# Fitting a minibinder to a mixed surface on protein kinase C

How does one small protein satisfy a surface that is both oily and charged? This site on protein kinase C from Chromadorea sets aromatic rings among polar and acidic side chains on beta strands, with charged loops alongside. A binder must cover nonpolar surface while replacing the hydrogen bonds that buried polar groups would otherwise make with water.

Every structure and binding outcome here is computed rather than measured.

Target sequence: MSQLFNGHLKIRLIEAVDIRPTEWSKRFNNNNGAENILLDSYVNIDCDDEYHIGQSSTKPKTNHPIWNEEFQYEVHEGKIMGFSVFHDCALPPDDFVANCRLYFSDLNISTPQDVWIDLEPHGRLHVVIEIKGDLVLEG

Starting 64-residue minibinder: MRARISPETAREIKEALKRLVERIEEENPDLYATYYVYREEEDGEPVYAFQYFVFERDPEARRR

Folding the sequences together gives this model.
Amino acid sequence: MSQLFNGHLKIRLIEAVDIRPTEWSKRFNNNNGAENILLDSYVNIDCDDEYHIGQSSTKPKTNHPIWNEEFQYEVHEGKIMGFSVFHDCALPPDDFVANCRLYFSDLNISTPQDVWIDLEPHGRLHVVIEIKGDLVLEG
Amino acid sequence: MRARISPETAREIKEALKRLVERIEEENPDLYATYYVYREEEDGEPVYAFQYFVFERDPEARRR
């Protein structure tokens, strides 16, 4: 039995650490040729791998982006939220950097949760998440 | 690569990508696989792009 969330979601996207270019990103590097490429990173936040919750600003030339940006979203029978870090490229598509996914059913209701979440393939994401509403069984 | 498709077809593609990336990781423990779905509205119709990614895992990456 899976649980779906109905209610209000608040996210404070604080920062990421230890993110780095993927192998794909390295192939399009035309800077100084240094292996320590600095990312121009932003985060897409999506509900159920499809419905856009928000997109952060791009933090240029850093592997320790600090956003401190807030997002709100009304969730209707939501199962997961996803955070996807991309490198902002001059030509599309942007390069994938890392992601993570969280089940709404794993979160405490009405209590803000300040957590570090492992990103894959590399890095960690620091967020505060608060959900106010109800979990229901998927029928 | 963006496509005008019905939401029902998009859901079908998303579910297929989910199963594919799960199988890749199950059969290849040294790989990380994931996908991203971009959805946008154009002229009142949904437009989708689907991306998938496969990488070698960082040997120091943590596991749950």

Each variant is made from the running best, initially this starting design. Mutations are always in the binder, and target residues are identified as such.

## Variant 1

Q: Lys14 pairs with target Glu50, Tyr32 hydrogen-bonds to target Asn99, Tyr36 to target Asn44 and Asp46, and Arg62 touches target Asp118. What follows from p.Lys14Arg + p.Tyr32Lys + p.Tyr36Trp + p.Arg62Ile?

A: The variant scores far below the start, with no reliable pose. Losing both tyrosine hydroxyls may matter, but the mutations cannot be judged separately.

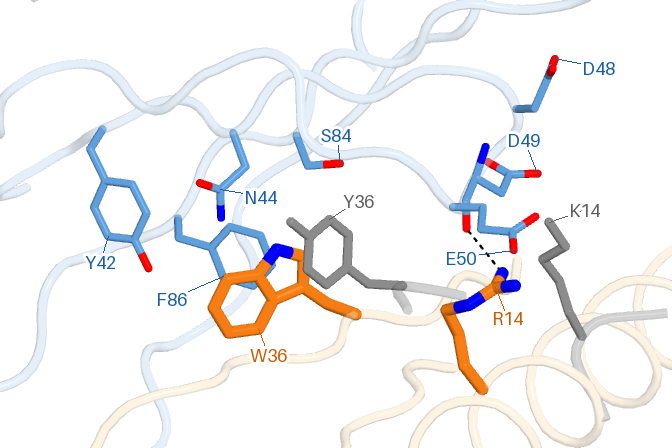
Mutations p.Tyr36Trp + p.Lys14Arg near target Asn44, Glu50 and Phe86, with old side chains gray, new ones orange and target residues blue. Throughout, dashed lines are the polar contacts of just the one model drawn; the text counts only contacts that most of the models share.

## Variant 2

Q: Lys14 meets target Asp48, Asp49 and Glu50, while Thr34 touches target Phe96 and hydrogen-bonds to target Asn99 and Arg101. How does p.Lys14His + p.Thr34Leu fare?

A: It scores far below the start and cannot be placed confidently. Histidine is mostly neutral and leucine lacks a hydroxyl, so both could sacrifice polar contacts.

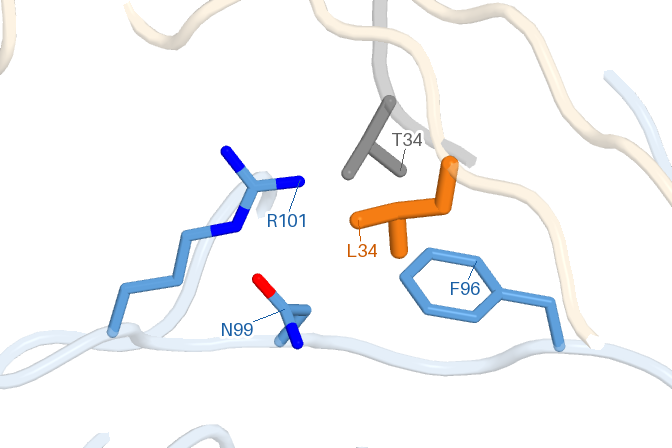
Mutation p.Thr34Leu beside target Phe96, Asn99 and Arg101.

## Variant 3

Q: Consider p.Lys14Glu + p.Tyr36Phe + p.Phe55Ser + p.Arg62Gln. Lys14, Tyr36 and Arg62 all contact target acids, and Phe55 rests against target Thr22 and Phe96. What happens?

A: This scores far below the start, leaving the pose uncertain. Charge repulsion, a missing hydroxyl and a missing ring are all plausible causes.

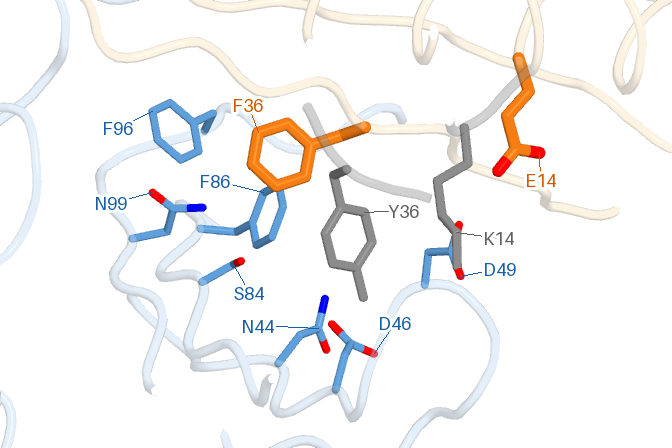
Mutations p.Tyr36Phe + p.Lys14Glu near target Asp46, Asp49 and Phe86.

## Variant 4

Q: Tyr32 contacts target Asn99 and Glu120, and Arg62 lies against target Asp118. What does p.Tyr32Asn + p.Arg62Asp do?

A: The pair scores far below the start, without a dependable pose. Asparagine may lack tyrosine's reach, and aspartate may repel target Asp118.

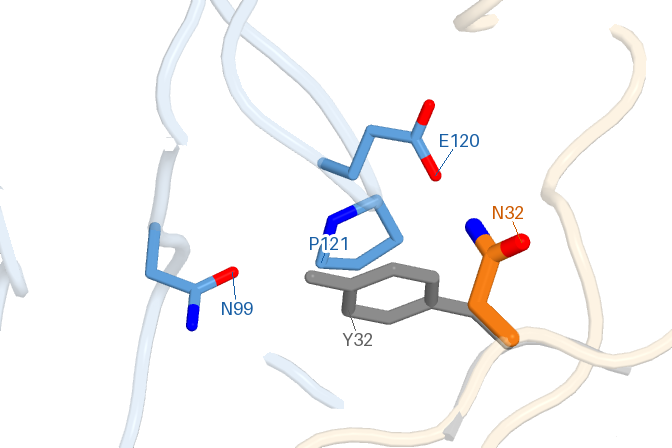
Mutation p.Tyr32Asn, overlaid on the earlier pose, near target Asn99, Glu120 and Pro121.

## Variant 5

Q: Helix residue Glu12 has no persistent target partner, and strand residue Phe53 leans on target Phe96. What about p.Glu12Arg + p.Phe53Tyr?

A: It scores above the start and becomes the running best, so both mutations carry forward. Tyr53 still meets target Phe96 and Arg12 finds no lasting partner, so these contacts do not explain the gain.

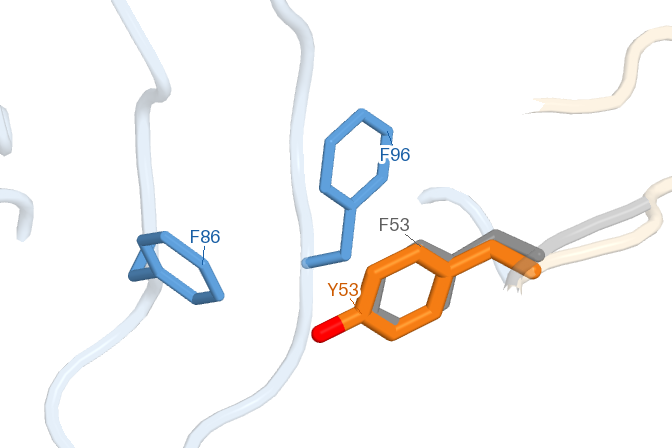
Mutation p.Phe53Tyr beside target Phe86 and Phe96.

## Variant 6

Q: Tyr36 contacts target Asn44, Asp46, Ser84 and Phe86, while Val37 grazes target Asp49 and Glu50. Where does p.Tyr36Ile + p.Val37Asn land?

A: It scores far below the running best. Ile36 touches target Phe86 and Phe96 but loses tyrosine's hydrogen bonds, Asn37 stays peripheral, and Tyr48 loses its hydrogen bond to target Glu50. Nonpolar contact alone seems insufficient at position 36.

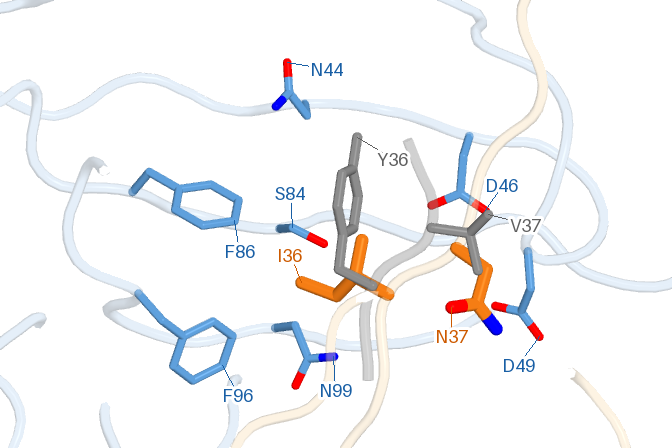
Mutations p.Tyr36Ile + p.Val37Asn near target Asn44, Asp46, Asp49 and Phe86.

## Variant 7

Q: Lys14 engages target Glu50 and the backbone of target Asp48, and Glu56 brushes target Trp24. How does p.Lys14Arg + p.Glu56Gln compare?

A: It scores about level with the running best and is not kept. Arg14 retains the salt bridge and trades the backbone bond for contact with target Asp49, while Gln56 skims target Pro121. Either positive side chain appears acceptable at position 14.

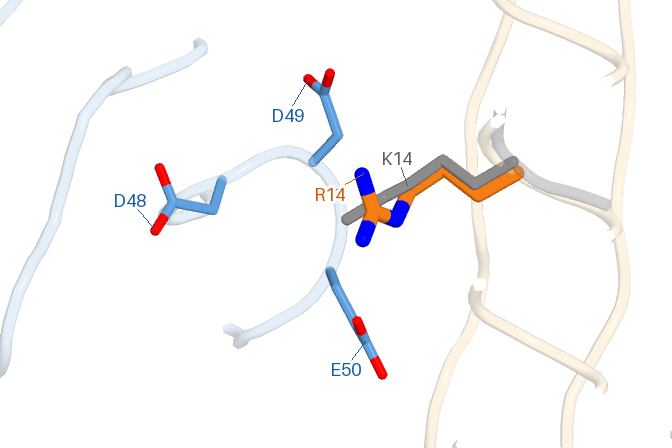
Mutation p.Lys14Arg beside target Asp48, Asp49 and Glu50.

## Variant 8

Q: Thr34 bonds to target Asn99 and Arg101, Val37 grazes target Asp49, and Glu15 and Pro59 lack regular partners. What comes of p.Glu15Asp + p.Thr34Phe + p.Val37Phe + p.Pro59Glu?

A: The result scores far below the running best, and no trustworthy pose emerges. Two added rings may crowd the binder's main contact strand.

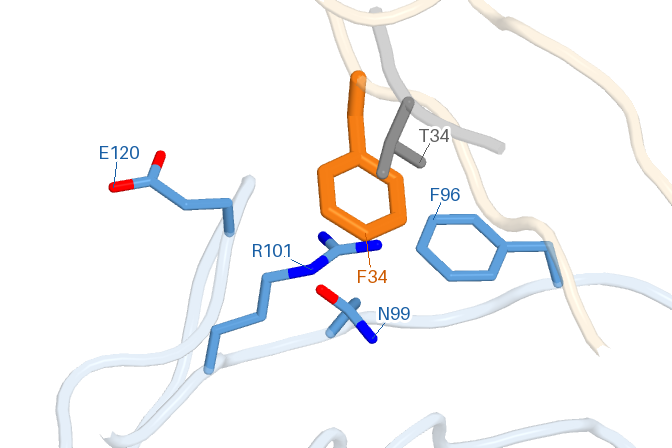
Mutation p.Thr34Phe near target Phe96, Asn99, Arg101 and Glu120.

## Variant 9

Q: Val37 lightly touches target Asp49 and Glu50, and Phe55 covers target Thr22 and Phe96. What does p.Val37Asn + p.Phe55Tyr bring?

A: It scores below the running best. Asn37 settles against target Asp49 and Tyr55 adds target Glu23, but Arg39 loses its salt bridge to target Glu50 and Tyr36 its packing against target Asp46. Those losses may outweigh the added contacts.

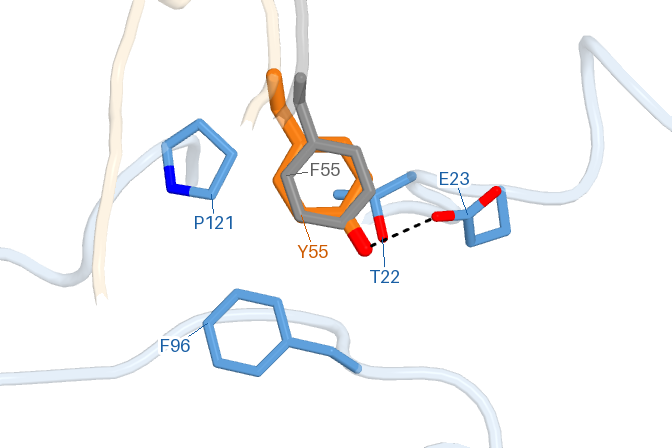
Mutation p.Phe55Tyr beside target Thr22, Glu23 and Phe96.

## Variant 10

Q: Tyr53 meets target Phe96, Glu25 sits near the like-charged target Glu120, and Val21 and Tyr52 have no steady partners. How about p.Val21Ala + p.Glu25Arg + p.Tyr52Phe + p.Tyr53Trp?

A: Despite removing the like-charge pairing, it scores far below the running best. Trp53 reaches target Asp95 and Phe96, but Thr34 loses its bond to target Arg101. The larger ring or altered packing within the binder may shift the fit.

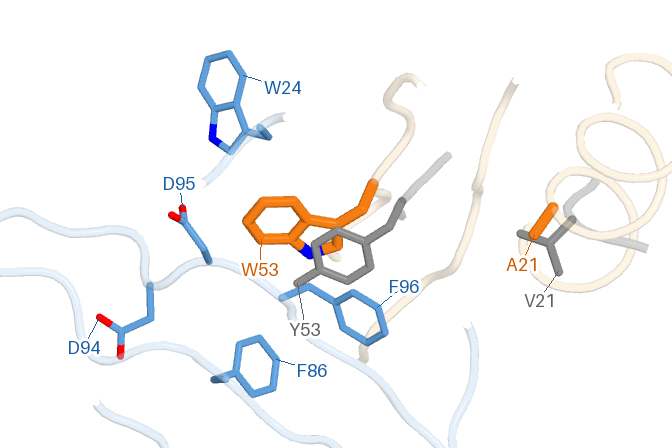
Mutations p.Tyr53Trp + p.Val21Ala with target Trp24, Asp95 and Phe96.

## Variant 11

Q: Arg39 forms a salt bridge with target Glu50 and touches target Tyr51, whereas Ala61 has no regular contact. What follows from p.Arg39Glu + p.Ala61Ser?

A: This variant scores far below the running best. Glu39 scarcely reaches target Glu50, Tyr48 loses that same partner, and Ser61 only brushes target Glu120 and Pro121. Repulsion between Glu39 and target Glu50 is a likely cause.

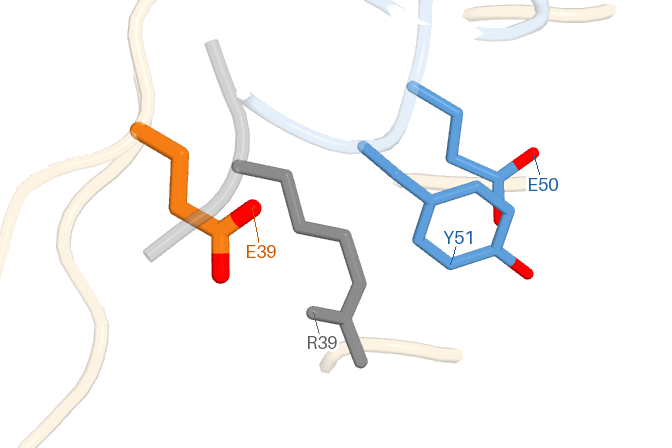
Mutation p.Arg39Glu beside target Glu50 and Tyr51.

## Variant 12

Q: With Arg39 paired to target Glu50 and Tyr53 against target Phe96, where does p.Arg39Asn + p.Tyr53Leu land?

A: It scores far below the running best, with its placement unresolved. Asparagine cannot form a salt bridge and leucine has no aromatic face, and either could contribute.

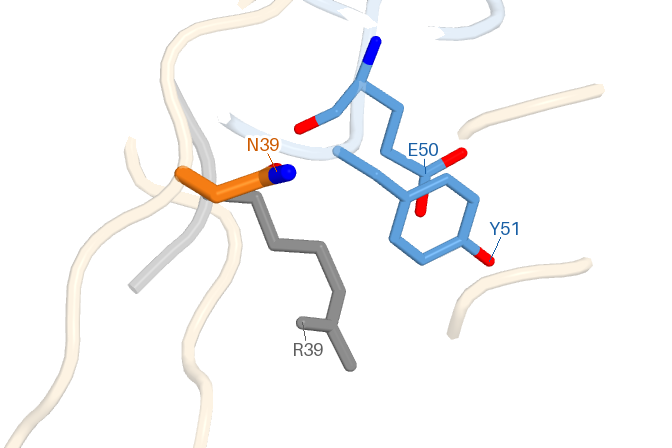
Mutation p.Arg39Asn, overlaid on the earlier pose, beside target Glu50 and Tyr51.

## Variant 13

Q: Tyr48 hydrogen-bonds to target Glu50, and Tyr53 rests on target Phe96. What does p.Tyr48Phe + p.Tyr53Arg do?

A: The pair scores far below the running best and yields no credible pose. Deleting a hydrogen-bond donor and putting charge beside a nonpolar ring may both be costly.

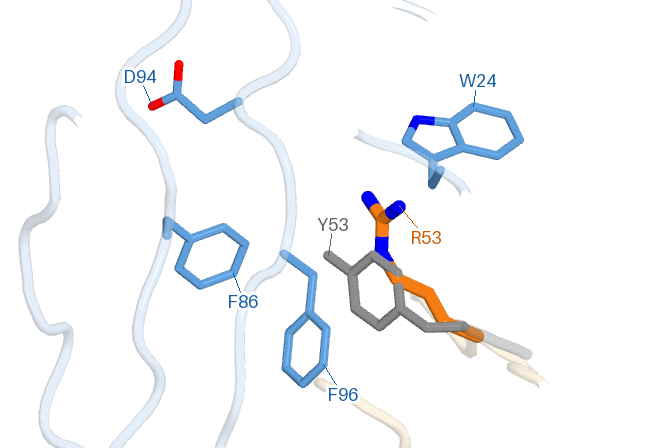
Mutation p.Tyr53Arg near target Trp24, Phe86, Asp94 and Phe96.

## Variant 14

Q: Thr34 engages target Phe96, Asn99 and Arg101, Val37 skims target Asp49, and Pro59 and Arg63 lack lasting contacts. How does p.Thr34Phe + p.Val37Phe + p.Pro59Glu + p.Arg63Asn fare?

A: It scores far below the running best, without a reliable pose. Variant 8 shares three of these mutations, which casts suspicion on that trio without singling one out.

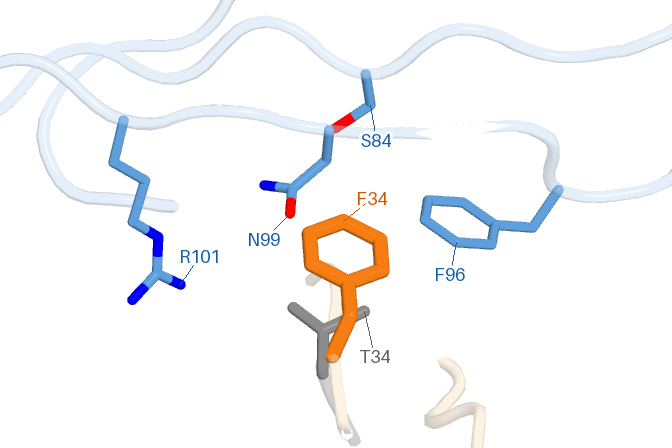
Mutation p.Thr34Phe among target Ser84, Phe96, Asn99 and Arg101.

## Variant 15

Q: Tyr38 grazes target Phe86, while Ala3, Val54 and Ala61 make no consistent target contact. What comes of p.Ala3Val + p.Tyr38Arg + p.Val54Ala + p.Ala61Asp?

A: It scores above the running best, and all four mutations carry forward. Arg38 lies against target His52, and Asp61 gains a salt bridge to target Arg20 and a hydrogen bond to target His122. Val3 and Ala54 remain outside the interface.

Elsewhere, Arg39 gains a backbone hydrogen bond with target Glu50, while Tyr35 and Tyr36 lose hydrogen bonds to target Asp49 and Asn44, respectively. The new contacts at 38 and 61 plausibly help by extending the interface, though neither is tested alone.

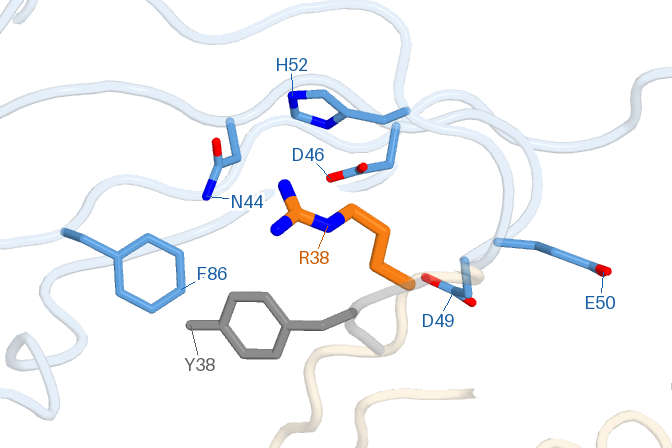
Mutation p.Tyr38Arg near target Glu50, His52 and Phe86.

## Variant 16

Q: Thr34 bonds to target Asn99 and Arg101, and Asp61 to target Arg20 and His122. What about p.Thr34Phe + p.Asp61Ala?

A: This scores far below the running best, and its pose is uncertain. Neither new side chain can hydrogen-bond, so two separate attachment points probably suffer.

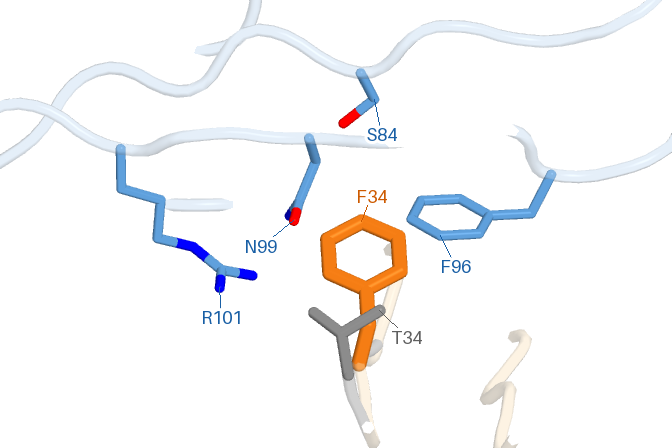
Mutation p.Thr34Phe with target Ser84, Phe96, Asn99 and Arg101.

## Variant 17

Q: Thr34 contacts target Phe96, Asn99 and Arg101, and Arg57 pairs with target Glu120. Lys18 and Arg63 brush target Tyr103 and Glu120, respectively. Where does p.Lys18Phe + p.Thr34Ser + p.Arg57His + p.Arg63Thr land?

A: It scores far below the running best. Ser34 keeps target Phe96 and Asn99 but loses target Arg101, the other three positions disengage, and Phe55 leaves target Phe96. Threonine's methyl may help orient its hydroxyl, though the lost salt bridge could matter as much.

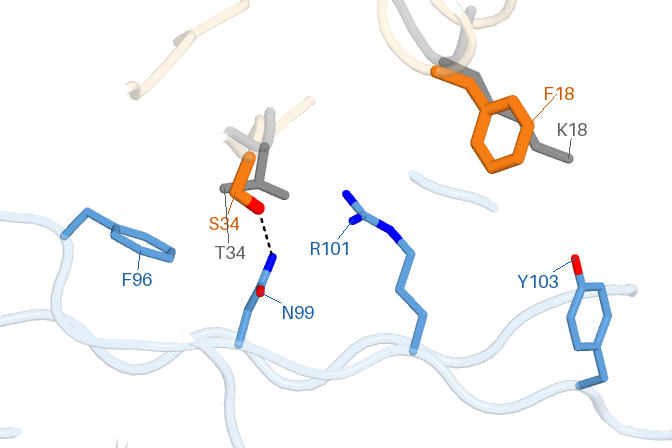
Mutations p.Thr34Ser + p.Lys18Phe near target Phe96, Asn99, Arg101 and Tyr103.

## Variant 18

Q: Thr34 hydrogen-bonds to target Asn99 and Arg101, while Pro59 has no stable partner. How does p.Thr34Phe + p.Pro59Glu compare?

A: The pair scores far below the running best. Phe34 retains only target Phe96, Glu59 finds no partner, and Asp58 loses a salt bridge to target Arg27. Threonine's missing hydrogen bonds are a likely cause, but replacing proline may also loosen the binder's loop.

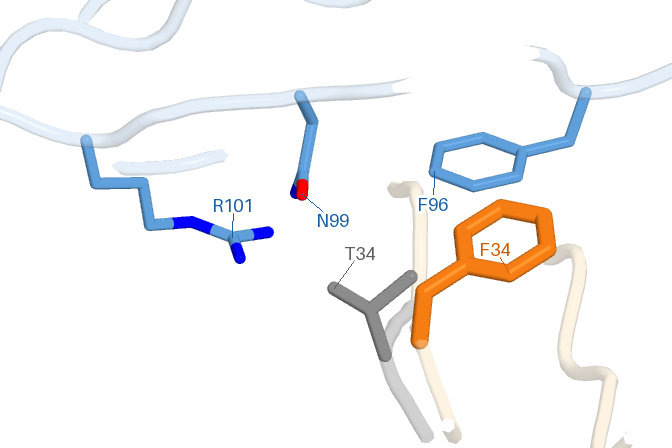
Mutation p.Thr34Phe beside target Phe96, Asn99 and Arg101.

## Variant 19

Q: Lys18 grazes target Tyr103, and Tyr32 contacts target Phe96, Asn99, Glu120 and Pro121. Arg39 and Glu60 pair with target Glu50 and Arg20, respectively. What follows from p.Lys18Ile + p.Tyr32Lys + p.Arg39Asn + p.Glu60Leu?

A: It scores far below the running best. Lys32 gains a salt bridge to target Glu120 and a bond to the backbone of target Pro121, but Ile18 and Leu60 hold no contacts. Asn39 merely touches target Glu50, and Lys14 switches its salt bridge to target Asp49. The new pairings apparently cannot replace those lost.

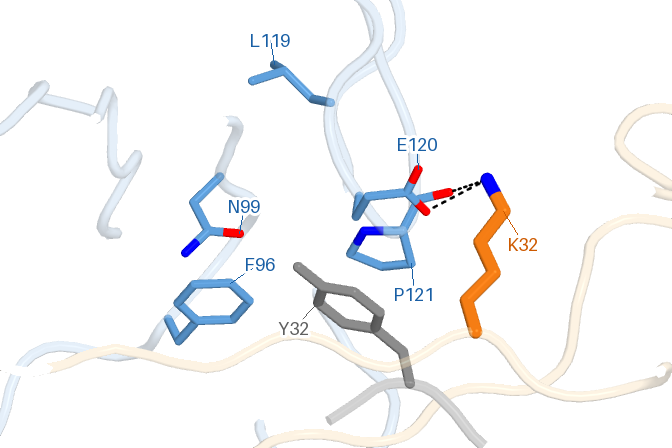
Mutation p.Tyr32Lys near target Phe96, Asn99, Glu120 and Pro121.

## What this target wants

The overall best is variant 15, carrying p.Ala3Val + p.Glu12Arg + p.Tyr38Arg + p.Phe53Tyr + p.Val54Ala + p.Ala61Asp. It scores far above the start, with a confidently predicted interface.

Final sequence: MRVRISPETARRIKEALKRLVERIEEENPDLYATYYVRREEEDGEPVYAFQYYAFERDPEDRRR

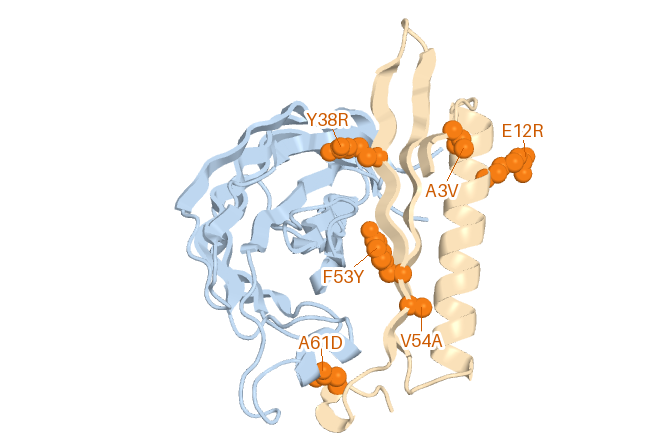
The final complex, with the target pale blue, the binder pale orange and side chains that differ from the start as orange spheres.

The predictions favor a contact strand whose side chains combine packing with hydrogen bonding. Compact Thr34 serves target Phe96, Asn99 and Arg101, flanked by Tyr32 at target Asn99 and Tyr36 at target Asp46 and Phe86. On the next binder strand, the rings of Tyr53 and Phe55 also cover target Phe96.

Around this center, they favor complementary charges. Target Glu50 takes lysine or arginine at binder position 14, together with Arg39 and the hydroxyl of Tyr48. Arg57 pairs with target Glu120, the binder's acidic Asp58, Glu60 and Asp61 gather around target Arg20, and Arg38 adds contact with target His52.

Because every variant combines mutations, preferences at single positions remain inferences. With that caution, the predictions favor keeping Thr34 and the tyrosines at 32 and 36, and avoiding acidic or neutral residues at 14 and 39, as well as leucine, arginine or tryptophan at 53.